Mutating a minibinder against a LysM domain protein from Pyrenophora tritici-repentis

The surface covered by the binder was a short helix and the neighbouring loops of a LysM domain-containing protein from the fungus Pyrenophora tritici-repentis. It offered positively charged side chains, exposed backbone, a proline and aromatic rings. The binder was a helical protein of 69 residues. All structures and changes in binding described here came from a computational model, and none was observed in an experiment.

Target sequence: MRTTAVLLLATLLSVTEAARRQCAPTKGRPNYGYYPLKAADNIEAVKLDFCAVGTNNIARLNPRLKYPFKAGDYLVVPCKPAKRDCRGGANGIGSYHIVEGDELNPIARDFCTTAERLVQMNPEKIKNKDFIPADVTINVPCAFH

Starting binder sequence: QVEEFDLTDPEDIDEFLMAFYDVLDDLYEEELESGEIDEGELHEILQKMFEEDPEAMLEQYKEWVKKKQ

Computed backbone of the complex, before any changes:
Amino acid sequence: MRTTAVLLLATLLSVTEAARRQCAPTKGRPNYGYYPLKAADNIEAVKLDFCAVGTNNIARLNPRLKYPFKAGDYLVVPCKPAKRDCRGGANGIGSYHIVEGDELNPIARDFCTTAERLVQMNPEKIKNKDFIPADVTINVPCAFH
Amino acid sequence: QVEEFDLTDPEDIDEFLMAFYDVLDDLYEEELESGEIDEGELHEILQKMFEEDPEAMLEQYKEWVKKKQ
């Protein structure tokens, strides 16, 4: 065993990336759902995972929950499941591998940003927002990892 | 153009507080930008104002809407 082998294996396995957070749709409010806040969550990461910014910021969406929000609170969040994930990196920037059929606006939407911002982040690989290369890895906002 | 809120209806309370958050966001725009306060502190202000005097909040909201028109 056990203990030594388990610790080493657990250390190696902790390199794997967490999936995007999941939300449960609310009845009667399309595009919104709830997310049960967990003890290990960073609230900034939760905000960025659900694109809970601007008029959709979590504080605004949950006006009657007490602040600071705590583990076990059911947060109302924007609930449009992202189809894409990134591999985390330094300073809230991660990587995303473009696949055939991708378009820049849907990619930007999944990472809570704009096509213009993605062009600015990738000036050598993306020359304009209307045409992107397939099979290329680009920088994306990924602070939720 | 000014929304009517029934502050005895829980759903209207939620909608009003979400709308009033925008009033505070405007009022504290500079402090939010500079980092003197954050979204959580704004949320605490919102809840304290509603706890203390929701009718005054409603009046302030109506005035804010008039300025936006």
């Amino acid at each position: 065993m056990r203990t030594t082998a388990v610790l080493l294996l657990a250390t190696l396995l902790s390199v794997t990336e967490a999936a995007r957070r999941q939300c449960a749709p609310t009845k009667g409010r399309p595009n919104y759902g709830y997310y049960p806040l967990k003890a290990a969550d960073n609230i900034e990461a939760v905000k960025l995972d659900f694109c809970a910014v601007g008029t959709n910021n979590i504080a605004r969406l949950n006006p009657r929950l007490k602040y600071p929000f705590k583990a076990g609170d059911y947060l109302v969040v924007p609930c449009k499941p992202a189809k894409r994930d990134c591999r985390g990196g330094a300073n809230g920037i991660g990587s995303y591998h473009i696949v055939e059929g991708d378009e820049l606006n849907p990619i930007a939407r999944d990472f809570c940003t704009t096509a213009e911002r993605l062009v600015q982040m990738n000036p050598e690989k993306i020359k304009n927002k209307d045409f992107i290369p397939a099979d290329v890895t680009i920088n994306v906002p990924c602070a939720f990892h | 153009q000014v929304e009517e809120f029934d502050l005895t209806d829980p759903e209207d309370i939620d909608e009003f507080l979400m709308a009033f958050y925008d009033v505070l966001d405007d009022l504290y725009e500079e402090e939010l930008e500079s980092g003197e306060i954050d979204e959580g502190e704004l949320h605490e202000i919102l809840q304290k104002m509603f706890e203390e005097d929701p009718e005054a909040m409603l009046e302030q909201y109506k005035e804010w809407v008039k300025k936006k028109q």

At the start, the binder's first helix laid L17, M18 and Y21 across target A59, R60, P63 and R64, while D14 and D22 formed salt bridges to the two arginines. From the second helix, E39 paired with target K47, and H43 and Q47 hydrogen bonded to the target's loop backbone. Every mutation below was in the binder, and each mutant was compared with the parent, meaning the best design up to that point.

E44R reversed the charge of a second-helix glutamate that rested against target Y67. Computed binding stayed about level, and the parent was kept. The arginine only grazed Y67, while binder I13 picked up a contact with target R64. The sign of the charge here seemed to matter little.

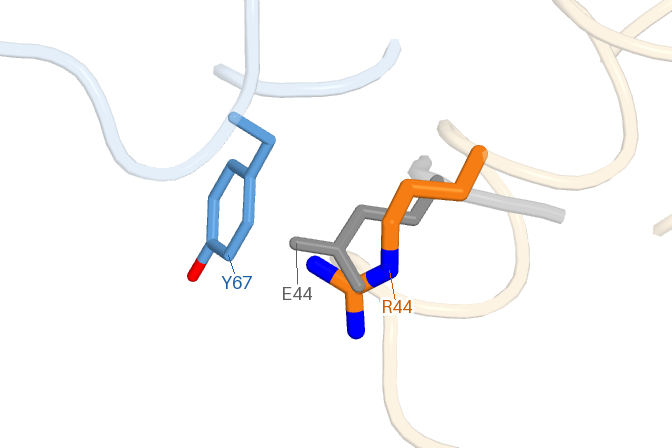
E44R beside target Y67, with the old side chain in gray, the new one in orange and target residues in blue. Only one of the repeated predictions is pictured each time, with dashes for its possible hydrogen bonds; a bond that most other predictions lack is treated as absent in the text.

Y21L replaced a first-helix tyrosine that lay against target A59 and R60. It was predicted to be harmful and was dropped. The mutant had no reliable docked position, so its contacts could not be read. A flat ring can lie along an arginine side chain, and branched leucine may have been a poor substitute.

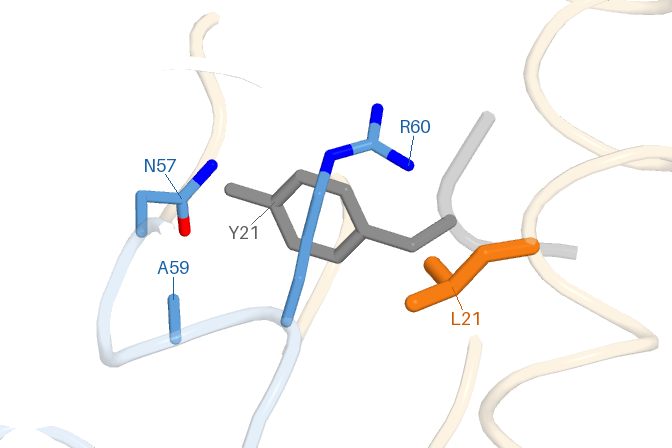
Y21L with target N57, A59 and R60.

P10R, L17A and Y21L were made together. P10 had brushed target R64, L17 had packed against P63 and R64, and Y21 against A59 and R60. Computed binding fell sharply, and the mutant was discarded. The model could not place it with confidence. Shrinking two packing residues probably stripped much of the first helix's contact surface, though the loss could not be divided among the mutations.

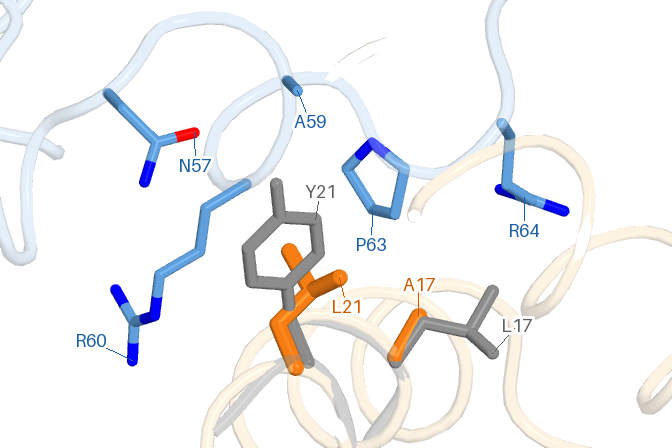
L17A and Y21L, overlaid on the parent's pose, with target N57, A59, R60, P63 and R64.

G40N added a side chain in the second helix, where glycine had scarcely reached target Y67. Computed binding rose greatly, and this mutant became the parent. The asparagine both packed against Y67 and hydrogen bonded to it, which probably explained the gain. Elsewhere, binder D25 took over from D22 as the salt-bridge partner of target R60, E39 gained a hydrogen bond to target N57, and I13 met target R64. Binder M18 stopped packing on R60, and Y21 left A59.

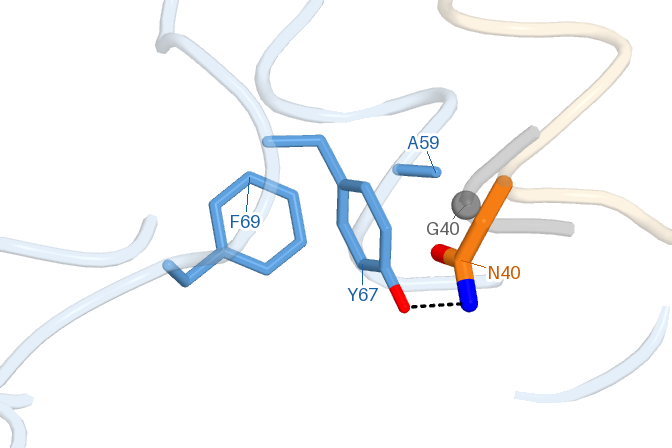
G40N with target A59, Y67 and F69.

L42F, L46E and Q47F all changed the second helix. The leucines had lightly touched target R60 and P63, respectively, and Q47 had hydrogen bonded to the backbone of P63 and L65. The set was predicted to be very harmful and was not kept. No dependable pose emerged. Phenylalanine cannot make the glutamine's side-chain hydrogen bonds, and replacing the leucines may also have disturbed the binder's own packing.

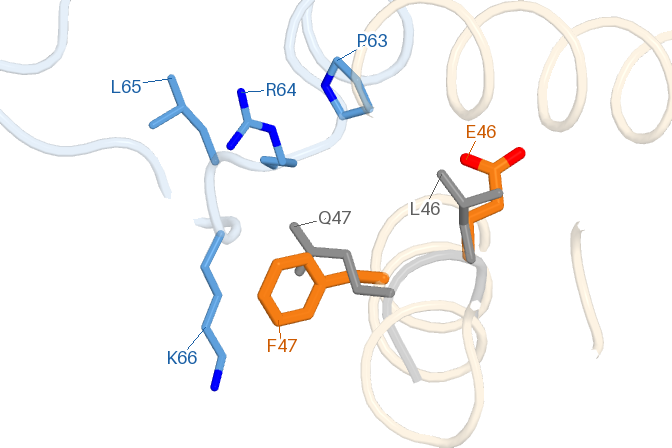
Q47F and L46E with target P63, R64, L65 and K66.

D14I, E39D and E44V altered three acidic residues. D14 had formed a salt bridge with target R64, E39 had bonded to N57 and R60, and E44 had leaned on Y67. Computed binding went up, and all three mutations passed into the new parent. I14 gave up the salt bridge and only skimmed P63 and R64, the shorter D39 kept the glutamate's contacts, and V44 still packed on Y67. Binder M18 gained a contact with target L61, and H43 with target F69. A closer nonpolar fit may have outweighed the lost charge pair, but no single mutation could be credited.

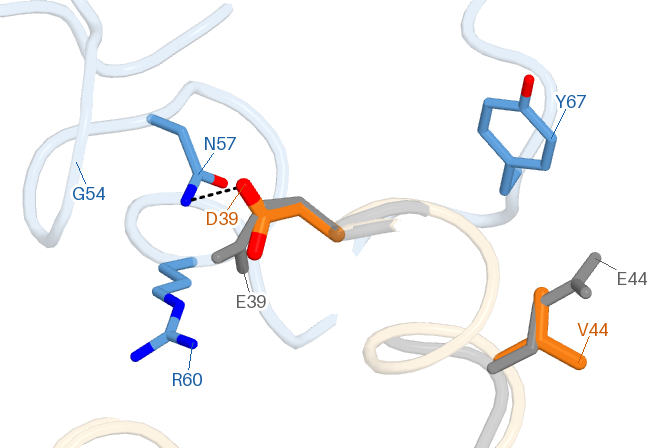
E39D and E44V with target G54, N57, R60 and Y67.

E3P put proline in the loop near the binder's N-terminus, where glutamate had no lasting contact with the target. It was predicted to be harmless but no real help, so the parent stood. The proline also stayed clear of the target, consistent with a position outside the interface.

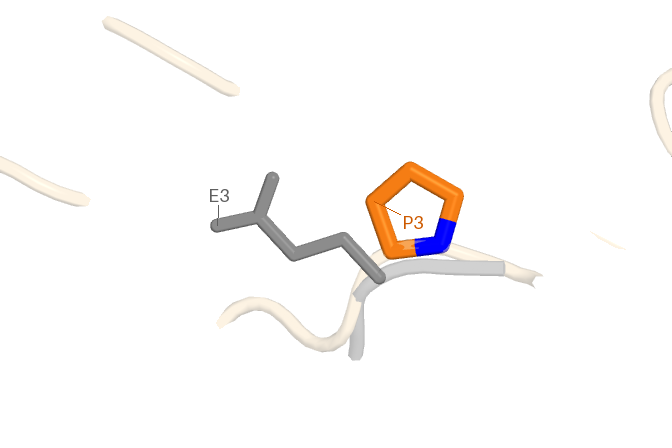
E3P, with no target residue near enough to be drawn.

I14V, D25A and N40Q were combined. I14 had skimmed target P63 and R64, D25 had paired with R60, and N40 had packed and hydrogen bonded with Y67. Computed binding went down, and the mutant was set aside. V14 packed on P63 and Q40 kept both kinds of contact with Y67, but A25 lost touch with the target. Binder D39 also lost its bonds to N57 and R60, while D22 returned to R60 and the packing of M18 and Y21 shifted. The rearrangement around R60 was a plausible cause, though the longer amide at position 40 could have contributed.

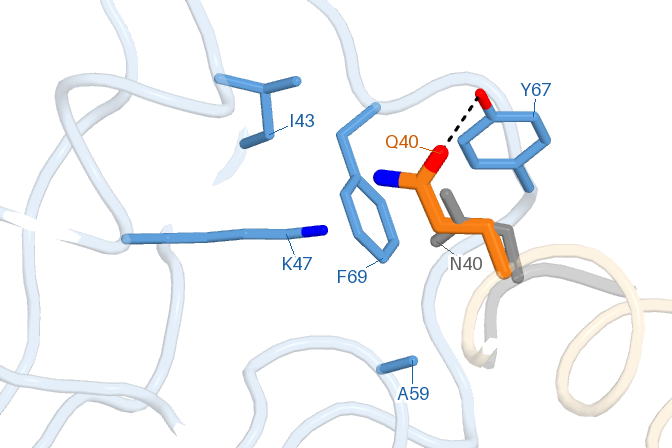
N40Q with target I43, K47, A59, Y67 and F69.

L17E, L42F and E51Q changed a leucine packed against target P63 and R64, a leucine at the fringe of R60, and a glutamate with no persistent target contact. The predicted harm was large, and the parent was retained. The mutant's placement was uncertain. Although glutamate might in principle pair with R64, putting a charge against the nonpolar ring of P63 was likely to be costly. L42F was another suspect.

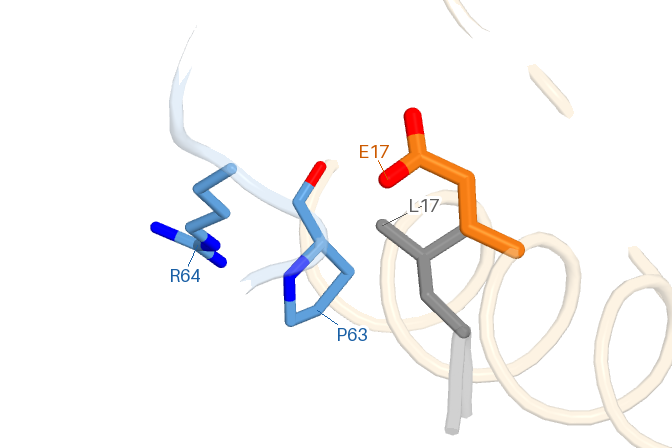
L17E with target P63 and R64.

E3P, Y21F and V65A came next. Of the old residues, only Y21 had a stable target contact, against R60, while E3 in the loop and V65 in the third helix had none. The combination was predicted to be helpful and became the parent. F21 still lay against R60, and neither P3 nor A65 engaged the target. Since E3P alone had made little difference, Y21F or V65A seemed the likelier source, but the contacts did not explain the gain. The tyrosine hydroxyl appeared dispensable.

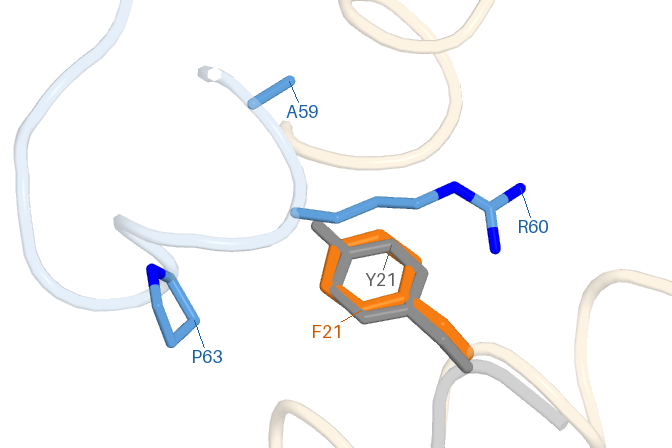
Y21F with target A59, R60 and P63.

D25L, L42F and Q47R replaced the aspartate paired with target R60, the leucine that just reached R60, and the glutamine bonded to the backbone of P63 and L65. Computed binding dropped steeply, and none was kept. The model found no convincing pose. Leucine could not maintain the salt bridge, and arginine brought positive charge toward an already basic loop. L42F had now appeared in three heavily penalized mutants, but never alone, so its share was unknown.

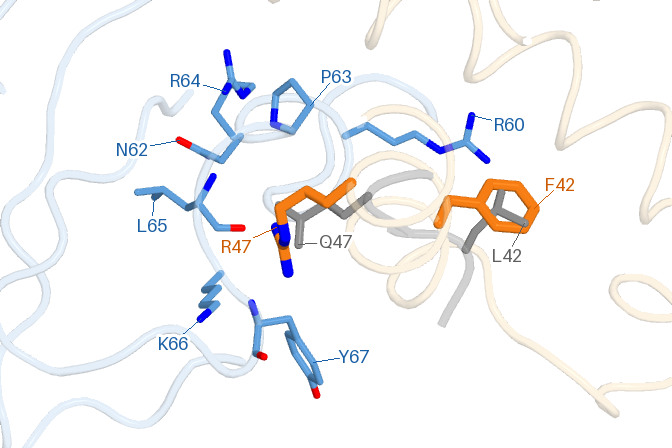
Q47R and L42F, overlaid on the parent's pose, with target R60 and the loop from N62 to Y67.

F21L exchanged the ring lying against target R60 for a branched aliphatic side chain. This was predicted to be strongly harmful, and F21 stayed. Leucine still touched R60, so contact alone was evidently not enough. As with Y21L, the likely loss was the broad aromatic face, which can also attract an arginine's positive charge.

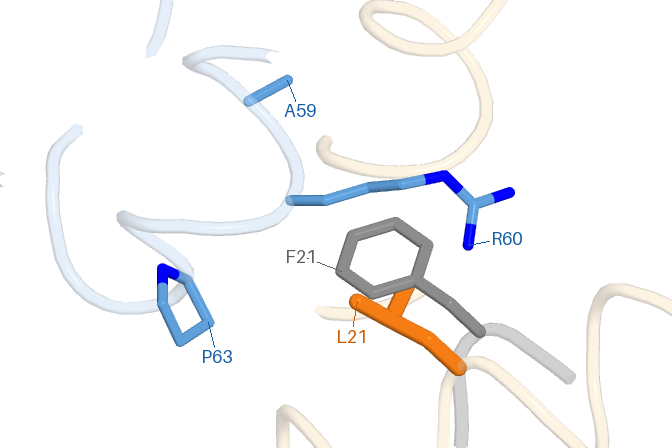
F21L with target A59, R60 and P63.

D25M removed the first-helix carboxylate that paired with target R60. Computed binding declined, leaving the parent in place. Methionine made only a glancing contact with target N57. Binder M18 moved from L61 to R60 and F21 reached A59, but L17 lost R64 and D39 lost its hydrogen bond to N57. This single mutation suggested that the salt bridge was worth keeping, in agreement with the mutants carrying D25A and D25L.

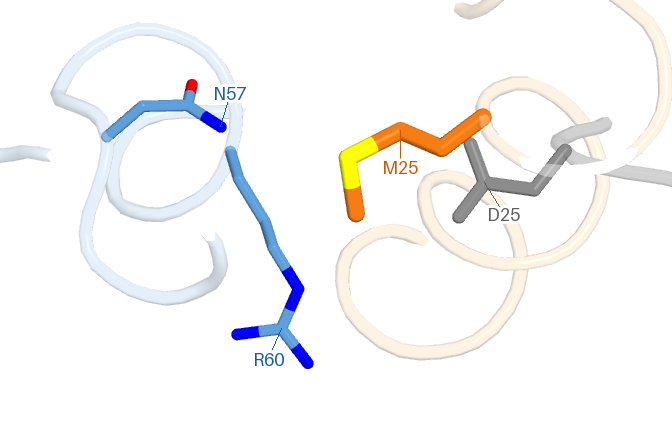
D25M with target N57 and R60.

N40H put a ring in place of the amide that packed and hydrogen bonded with target Y67. The mutation was predicted to be harmful and was rejected. Histidine kept the packing but not the hydrogen bond, which suggested that the bond accounted for part of asparagine's advantage.

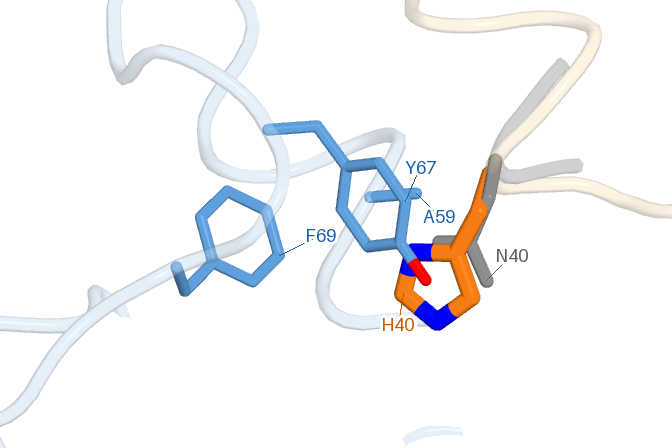
N40H with target A59, Y67 and F69.

L17I swapped the leucine against target P63 and R64 for its isomer. Computed binding went down a long way, and leucine was retained. No trustworthy pose remained to inspect. Isoleucine is similarly hydrophobic but branches closer to the backbone, so the site probably depended on leucine's shape. The mutants with alanine or glutamate here had also fared badly.

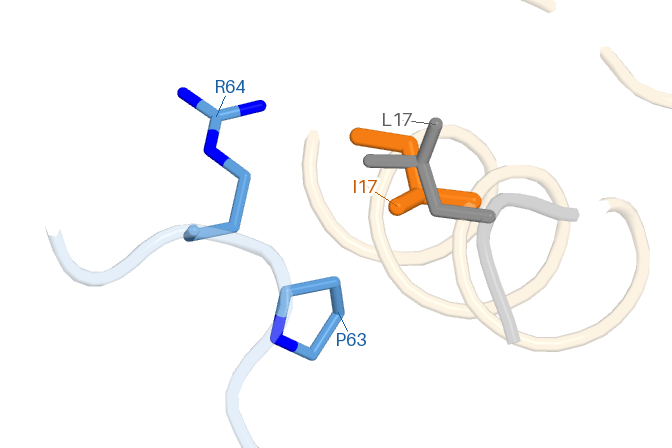
L17I with target P63 and R64.

F21N, D39Y and N40D replaced the ring on target R60, the aspartate bonded to N57 and R60, and the amide bonded to Y67. Together they were predicted to do great harm, and the parent was unchanged. N21 still touched R60, and Y39 packed against G54, N57 and R60 without the aspartate's polar bonds. D40 kept the Y67 hydrogen bond and paired with target K47, but sat near the like charge of the target's own E44. The M18 and H43 contacts with target L61 and F69 disappeared. Losing both a ring and a salt bridge at R60 may have outweighed the new charge pair.

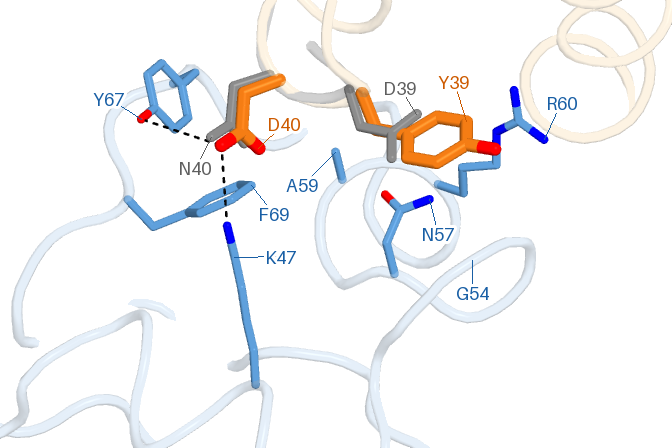
N40D and D39Y with target K47, G54, N57, A59, R60, Y67 and F69.

F21M substituted a flexible, sulfur-containing side chain for the ring against target R60. Computed binding fell heavily, and the mutation was not adopted. Like leucine, methionine maintained the contact, strengthening the inference that this position needed an aromatic ring and not merely a hydrophobic group.

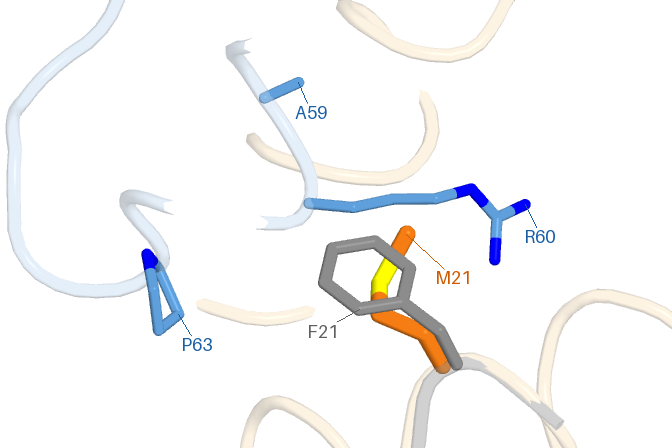
F21M with target A59, R60 and P63.

I14L, N40R and V44A changed the isoleucine at the edge of target P63 and R64 and two residues packed on Y67, of which N40 also hydrogen bonded to it. The mutant was predicted to be very harmful to binding and was discarded. L14 packed on P63, R40 touched Y67 without the hydrogen bond, and A44 lost contact. Binder H43 traded a backbone hydrogen bond with target A59 for one with N62 and left F69. A looser hold around Y67 was the probable cause, though the mutations were not separated.

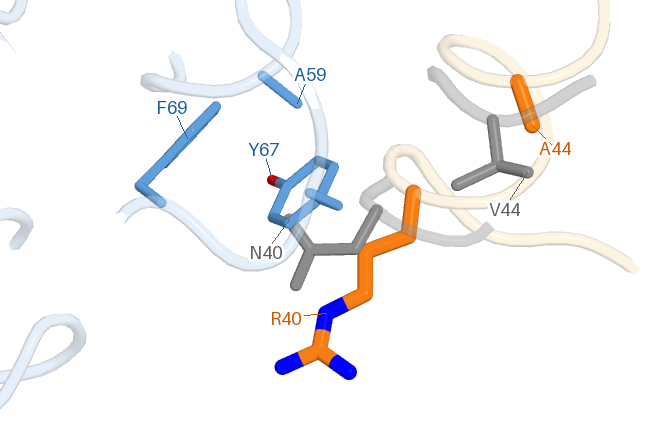
N40R and V44A with target A59, Y67 and F69.

The best design overall was the parent established by E3P, Y21F and V65A, which also carried G40N, D14I, E39D and E44V. Its computed binding was far above that of the starting binder, and its interface was modelled with confidence.

Final binder sequence: QVPEFDLTDPEDIIEFLMAFFDVLDDLYEEELESGEIDDNELHVILQKMFEEDPEAMLEQYKEWAKKKQ

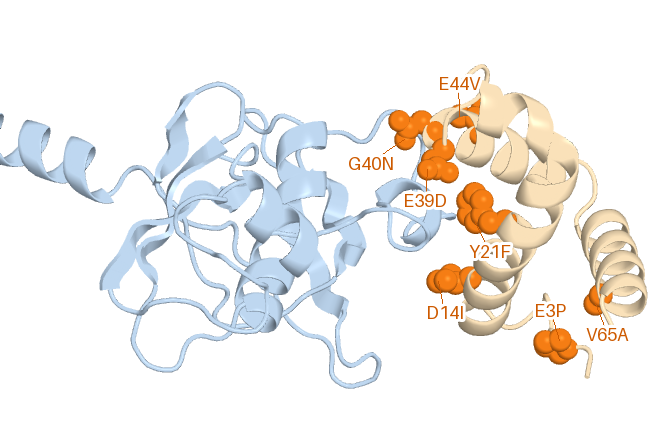
The final complex, with the target in pale blue, the binder in pale orange and side chains that differ from the start as orange spheres.

The predictions favored a binder that surrounded target R60 with an aromatic ring at position 21, preferably in the phenylalanine-bearing design, and with acidic side chains at 25 and 39, the latter also bonding to target N57. They favored leucine specifically at 17, against target P63 and R64, flanked by nonpolar I13 on R64 and M18 on L61 and P63. At target Y67 they favored asparagine at 40, which both packed and hydrogen bonded, with valine at 44 as a compatible neighbour. H43 and Q47 held the target backbone at A59, P63 and L65, although H43 was never mutated and Q47 was changed only in combinations.

The changes to avoid, by these predictions, were a nonaromatic residue at 21, even a subtle change of shape at 17, loss of the charge at 25, and a side chain at 40 that gave up the hydrogen bond to Y67. Replacing Q47 or putting phenylalanine at 42 also looked risky, on less direct evidence.